The binder, a nanobody, covers a largely hydrophobic surface on the rhodanese domain of human dual specificity protein phosphatase 7, where leucines and tyrosines on the strands meet aromatic and polar residues from neighboring helices and loops. Every structure and outcome here is computed, not measured.

Target sequence: GGASLLLLDCRPHELFESSHIETAINLAIPGLMLRRLRKGNLPIRSIIPNHADKERFATRCKAATVLLYDEATAEWQPEPGAPASVLGLLLQKLRDDGCQAYYLQGGFNKFQTEYSEHCE

Starting binder: QVQLVESGGGLVQPGGSLRLSCAASGRLENIISINWVRQPPGKGLEWVSGILFEWGYKTYADSVEGRFTIIRDNDKKMVYLQMTSLKTEDTAVYYCAKGGPLIGFGPKFYEGQGTQVTVSS

In silico complex, binder last:
């Protein structure tokens, strides 16, 4: 059958509330929790502040294609010795958890330039 | 099972044009996205362009933006890569692959033999 998408917006909450891609779930990662994310000790659903979105993620994350985006990442290439980005850490955590996860090249900035009718 | 088959490559001069085709066996609506990747001689794979079917969202690598256009044709079950203003550095084997515009994990699901593009004077 048809594939389904589950969009995760990993930008700060203020940017998400200003505008975001329709249907996206905000992942609000407080700076204090970044170390836990780097260690793999942060469950993804725990960083979803909206309760209904948390349940939508929990029920769909293994069956849907999970598509992450941030503000502007165009290309993400993990390199030895380079600091891991939040986007990269989240992608790795989602994949370790068994999700089919990808990211939206160019982030929200690129998307809204030509696809603003699909932003809320 | 959906399989992707590439065609349309050839030998062209710099500044020339080619249109590559990606034919899907089965239904395109079962695919979230299609990406074009390429392997230049003696180098690894590099991502070229992608289209996400949900909104027709199109993306391009910086090196090809403005010169290449990804095109979806639902009626013919085809995705194309229209290449113009070709340069010698565009010489590569080109593959189409299922998945999102995925960078950093490489194209994991190309199945075809690819199609050779050679740009040479």
């Amino acid at each position: 059958g048809g594939a389904s998408l589950l969009l995760l917006d990993c930008r700060p909450h203020e940017l998400f509330e200003s505008s975001h891609i329709e249907t996206a779930i905000n992942l609000a990662i407080p700076g204090l929790m970044l170390r836990r994310l780097r260690k793999g000790n942060l469950p993804i659903r725990s960083i979803i502040p909206n309760h209904a979105d948390k349940e939508r993620f929990a029920t769909r994350c293994k069956a849907a294609t999970v598509l992450l985006y941030d503000e502007a990442t165009a290309e993400w290439q993990p390199e030895p010795g380079a600091p891991a980005s939040v986007l990269g850490l989240l992608l790795q955590k989602l994949r370790d958890d068994g999700c089919q996860a990808y990211y939206l090249q160019g982030g929200f900035n690129k998307f809204q330039t030509e696809y603003s009718e699909h932003c809320e | 099972q959906v399989q992707l088959v590439e065609s349309g490559g050839g030998l062209v001069q710099p500044g020339g044009s080619l249109r590559l085709s990606c034919a899907a066996s089965g239904r395109l609506e079962n695919i979230i996205s299609i990406n074009w990747v390429r392997q230049p001689p003696g180098k690894g794979l590099e991502w070229v362009s992608g289209i996400l079917f949900e909104w027709g969202y199109k993306t391009y690598a910086d090196s090809v933006e403005g010169r290449f256009t990804i095109i979806r044709d639902n009626d013919k079950k085809m995705v194309y890569l229209q290449m113009t203003s070709l340069k010698t550095e565009d010489t590569a084997v080109y593959y189409c692959a299922k998945g999102g515009p995925l960078i950093g994990f490489g194209p994991k699901f190309y199945e075809g033999q690819g199609t050779q593009v050679t740009v040479s004077s």

Numbering is sequential along each chain, not by an antibody scheme. At the start, binder W55 lies among target L7, I21, F111 and H118, binder Y57 rests against target L104, F111 and Y115, and binder residues 101 to 103 reach target W76, Y102 and Q105. Each candidate is made from the baseline, the best design so far.

## Candidate 1

With N30D/W55F/P101S/G104F, predicted affinity will probably stay put. Binder F55 keeps the tryptophan's packing partners but cannot hydrogen bond to target E22. Binder S101 gains a backbone hydrogen bond to target Y103, and binder F104 reaches target W76, Q77 and Y103. These exchanges bring no net gain, and the baseline stands.

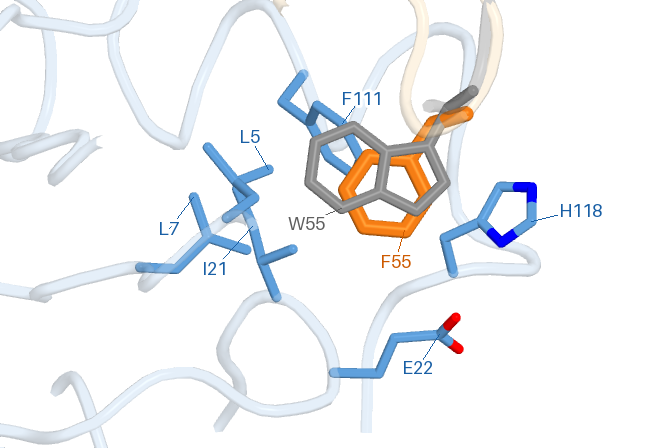
Binder W55F, with the old side chain gray and the new one orange, among target L5, L7, I21, E22, F111 and H118 in blue. In every panel, a dashed line is a polar contact in that particular model; some don't hold up in repeat predictions, and the text doesn't count them.

## Candidate 2

I103P/G104P/F105G has a neutral influence on predicted binding. The pose shifts, placing binder P103 against target R95 and binder P104 against target W76 and P78, while hydrogen bonds to target E22 and Y115 are lost. Gains and losses may cancel, and the mutations are dropped.

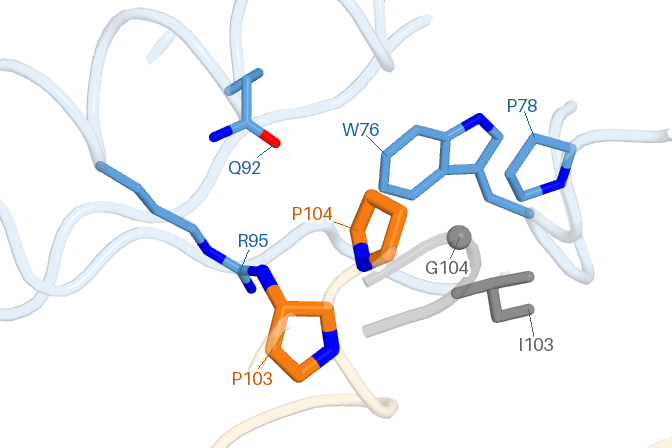
Binder I103P/G104P near target W76, P78, Q92 and R95, with the old binder overlaid on the new pose.

## Candidate 3

If I32V/W55F/P101S/L102G is tested, it is expected to come out slightly ahead of the baseline. Binder V32 still meets target L5 and T65, and binder F55 trades the hydrogen bond to target E22 for packing. Binder S101 and G102 only graze the target. The contacts do not explain the small gain, but all four mutations enter the baseline.

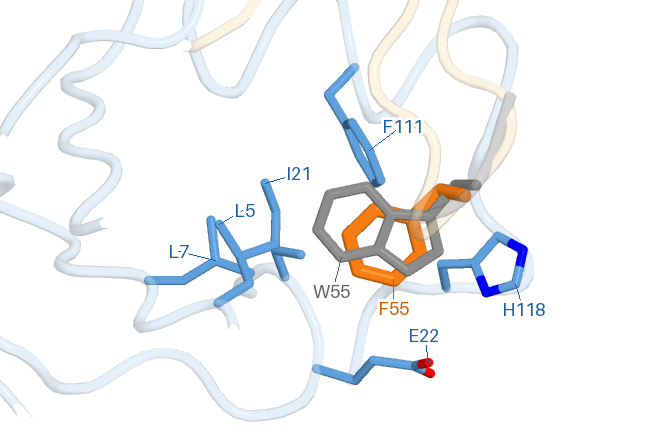
Binder W55F among target L5, L7, I21, E22, F111 and H118.

## Candidate 4

With F55L/G56Y/S101M, predicted affinity will probably fall sharply. No reliable pose emerges, so there are no new contacts to read. The binder may miss the ring that sat against target F111 and H118, or the glycine whose backbone bonded to target Y115. The baseline stands.

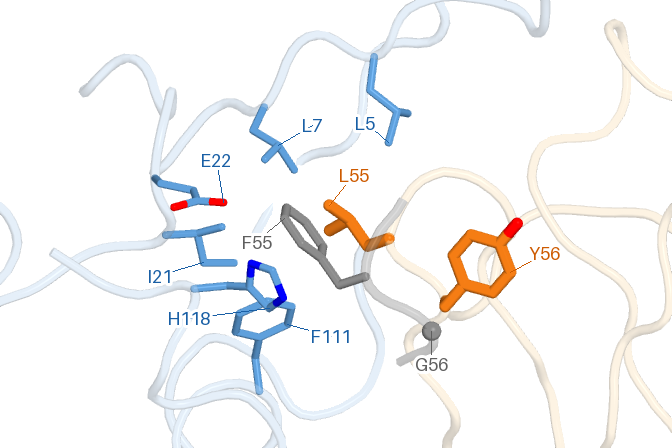
Binder F55L/G56Y with target L5, L7, I21, E22, F111 and H118.

## Candidate 5

F55V/G56E/Y57M strongly disfavors modelled binding and is discarded. The binder can no longer be placed with confidence. Both of its rings against target F111 are gone and a charge sits between those positions, plausibly a poor match for a hydrophobic patch.

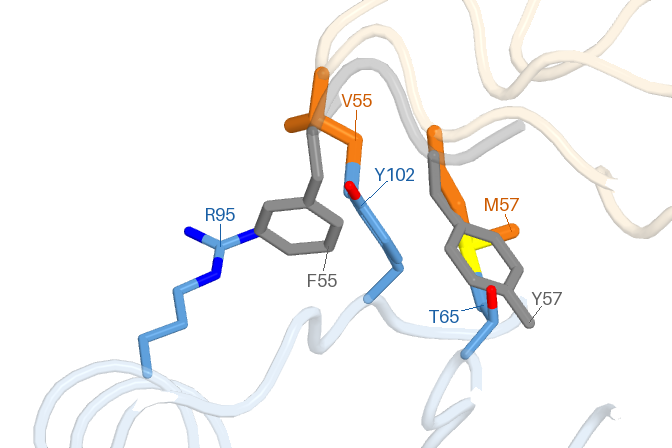
Binder Y57M/F55V near target T65, R95 and Y102, with the old binder overlaid on the new pose.

## Candidate 6

N30V/F55S/G99M is predicted to come out far behind the baseline, which stays. The new pose is uncertain. Binder N30 and G99 made little or no contact, so the likeliest cause is a small, polar serine replacing the well-packed F55.

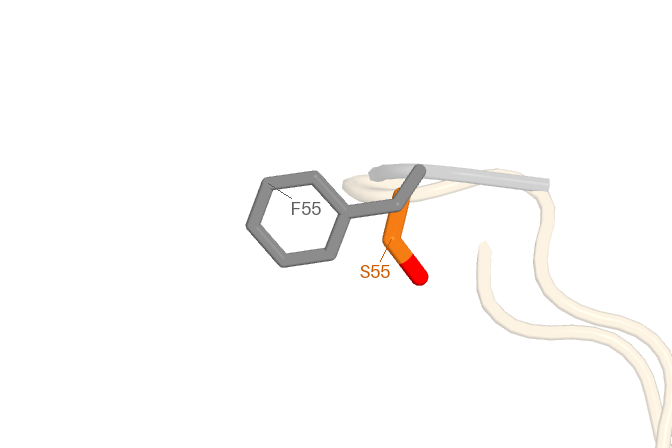
Binder F55S, with the old binder overlaid on the new pose and no target residue close enough to draw.

## Candidate 7

In the event of F55K/S101M/G102F, computed affinity will probably drop steeply. Again no dependable pose forms, and nothing is kept. Lysine at binder 55 would bring a charge beside target L7, I21 and F111, although the bulkier residues at binder 101 and 102 may also contribute.

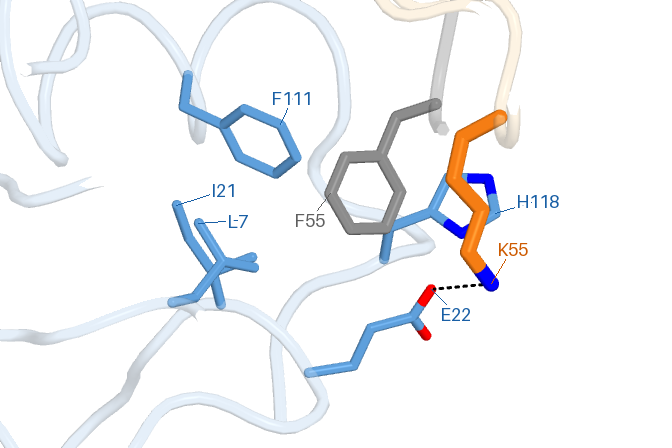
Binder F55K with target L7, I21, E22, F111 and H118.

## Candidate 8

S33G/I34L/G104F favors predicted binding and becomes the baseline. Where glycine only brushed target W76, binder F104 lies against target W76, L91 and R95, whose ring and long side chains suit an aromatic partner. Binder T59 also gains a hydrogen bond to target Q105. Binder 33 and 34 make no lasting contact but could act indirectly, so F104 cannot take sole credit.

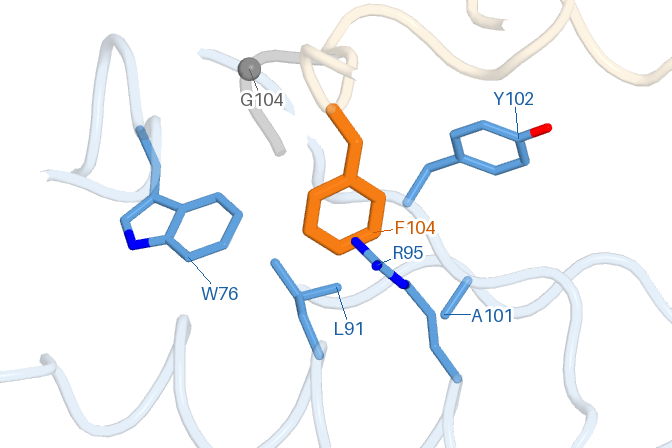
Binder G104F near target W76, L91, R95, A101 and Y102, with the old binder overlaid on the new pose.

## Candidate 9

If G56F/T59W/F104L is tested, it is expected to finish far behind the baseline. The pose becomes unreliable even with binder F55 intact. Large rings at binder 56 and 59 may crowd target Y115 and Q105, but the ring lost at binder 104 could matter too. None is retained.

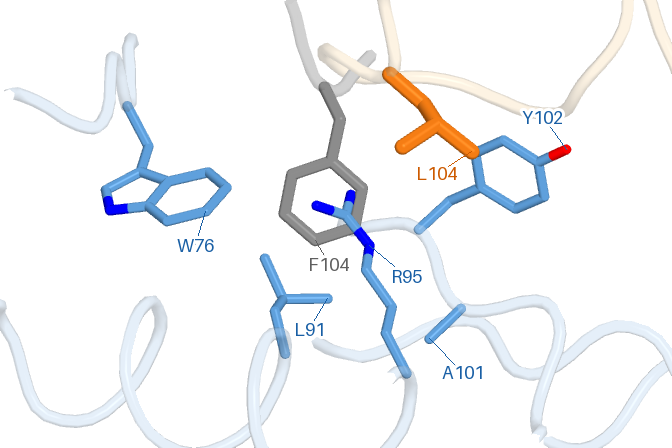
Binder F104L with target W76, L91, R95, A101 and Y102.

## Candidate 10

With E29V/I31F/Y57M/K98V, modelled affinity will probably decrease. Binder M57 still meets target L104, F111 and Y115 but lacks the tyrosine's hydrogen bond to the backbone of target Q105. The pose shifts, and binder T59 lets go of that residue too. Binder V29 keeps its backbone bond to target A3, while binder 31 and 98 remain peripheral. Y57M is a plausible but unisolated cause, and the baseline holds.

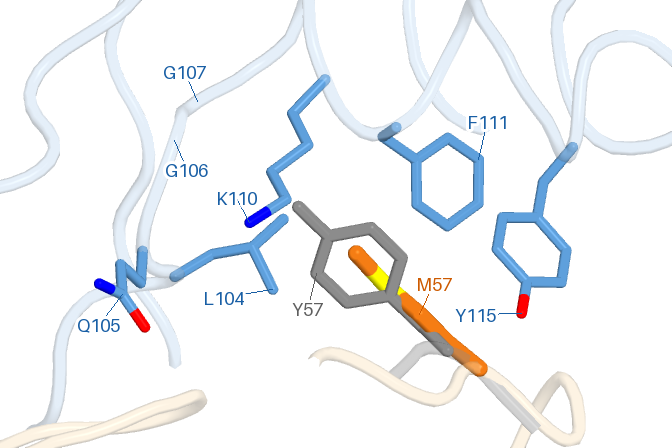
Binder Y57M beside target L104, Q105, K110, F111 and Y115.

## Candidate 11

N30D/S101G/F104G has a neutral influence on computed binding and is not adopted. Binder 104 gives up its packing against target W76, L91 and R95, while new backbone hydrogen bonds reach target G2 and Y103. These may compensate, or the ring may simply be dispensable here.

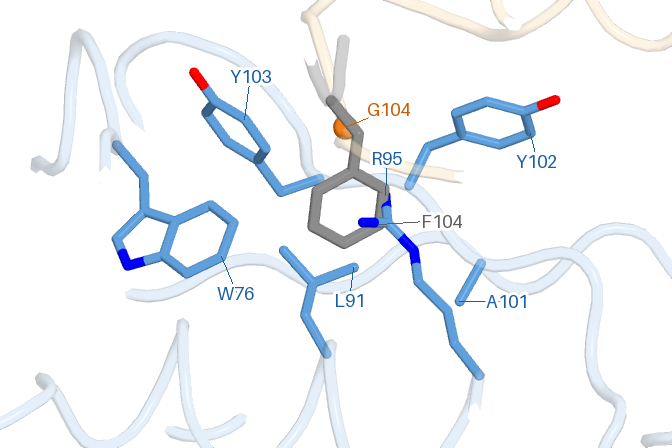
Binder F104G near target W76, L91, R95, A101, Y102 and Y103.

## Candidate 12

F55W/S101I/I103V is predicted to come out behind the baseline, which remains. Binder W55 regains the hydrogen bond to target E22, binder I101 settles against target L104 and Q105, and binder V103 makes only glancing contact. However, binder Y57 and T59 lose their hydrogen bonds to target Q105, which may outweigh the gains.

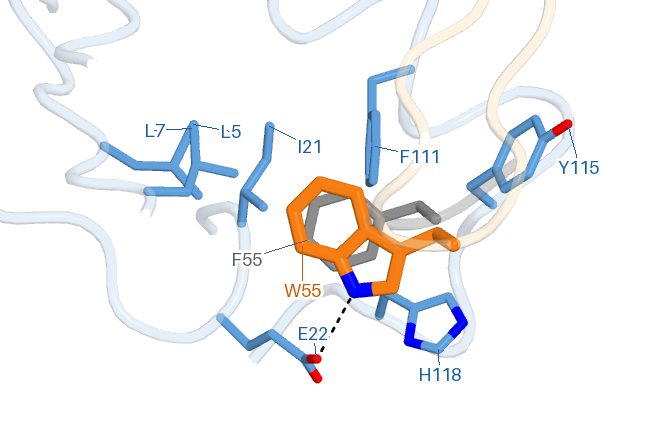
Binder F55W among target L5, L7, I21, E22, F111, Y115 and H118.

## Candidate 13

With F55W/I103V/F104G, predicted affinity will probably decline, so the baseline is unchanged. Binder W55 spreads to target L5 and Y115 without bonding to E22, and binder 104 loses its packing. Since F104G is tolerated in candidate 11, suspicion falls on F55W and I103V, both shared with candidate 12.

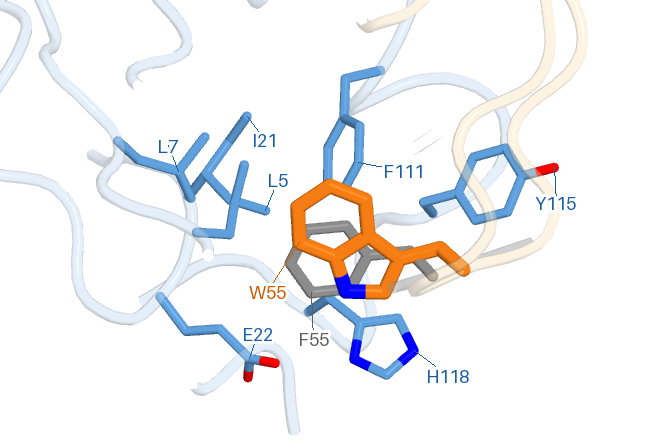
Binder F55W beside target L5, L7, I21, E22, F111, Y115 and H118.

## Candidate 14

E54I/F55Y/F104G disfavors modelled binding and is set aside. Binder Y55 keeps target F111 and H118 but loses L7, I21 and E22, perhaps because its hydroxyl fits poorly in this mostly nonpolar pocket. Binder I54 and V32 no longer pack against target L5, and binder G104 only skims the surface.

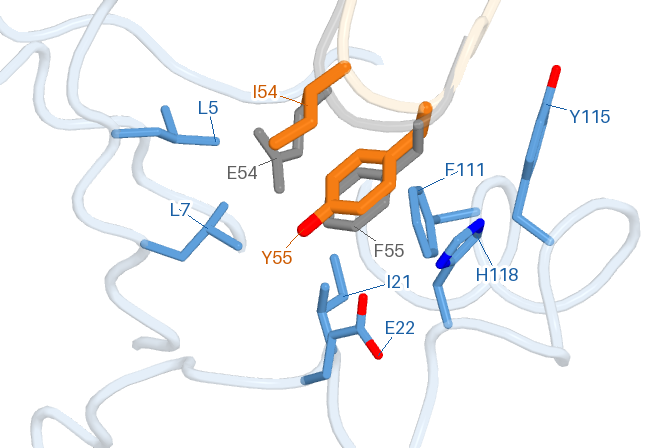
Binder F55Y/E54I with target L5, L7, I21, E22, F111, Y115 and H118.

## Candidate 15

If L28I/F105G/K108F is tested, it is expected to come out far ahead of the baseline, and it is carried forward. Binder 28 and 108 have no stable contact before or after, and binder 105 leaves target Q77. The pose shifts: binder G100 and S101 hydrogen bond to target R95, and S101 meets target W76, while binder W47, Y57 and T59 lose contacts with target Q105. Glycine may let the loop settle differently, but no mutation is isolated.

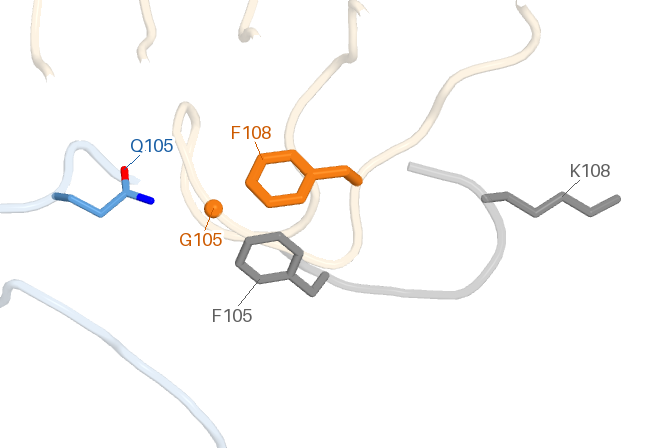
Binder F105G/K108F with target Q105, the old binder overlaid on the new pose.

## The resulting design

Candidate 15 is the best overall, predicted to bind far better than the start. It combines the mutations of candidates 3, 8 and 15.

Final binder: QVQLVESGGGLVQPGGSLRLSCAASGRIENIVGLNWVRQPPGKGLEWVSGILFEFGYKTYADSVEGRFTIIRDNDKKMVYLQMTSLKTEDTAVYYCAKGGSGIFGGPFFYEGQGTQVTVSS

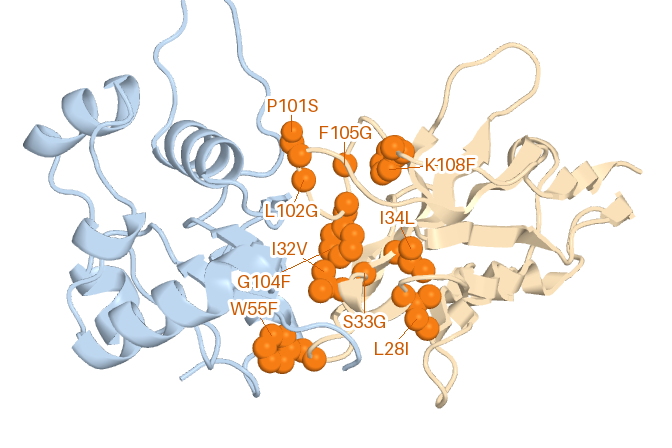
The whole final complex, with the target pale blue, the binder pale orange and side chains that differ from the start as orange spheres.

## What the target wants

The predictions favor phenylalanine at binder 55, seated among target L7, I21, F111 and H118. Tryptophan and tyrosine keep a pose but appear in no improved candidate. They also favor glycine at binder 56, whose backbone bonds to target Y115, and tyrosine at 57, against target F111 and Y115. Hydrophobic binder V32 and L52 cover target L5.

In the binder's long loop, the favored arrangement has small residues at 100 and 101 bonding to target R95, hydrophobic I103 against target L67, Y102 and L104, and glycine at 105. The loop's backbone bonds to target Y103 and Q105. Binder F104 ends up on target L104, though its ring appears optional in the earlier pose.

The predictions argue against nonaromatic residues at binder 55 and larger side chains at 56, since every candidate with either lacks a reliable pose. Because mutations always come in groups, these preferences remain inferences.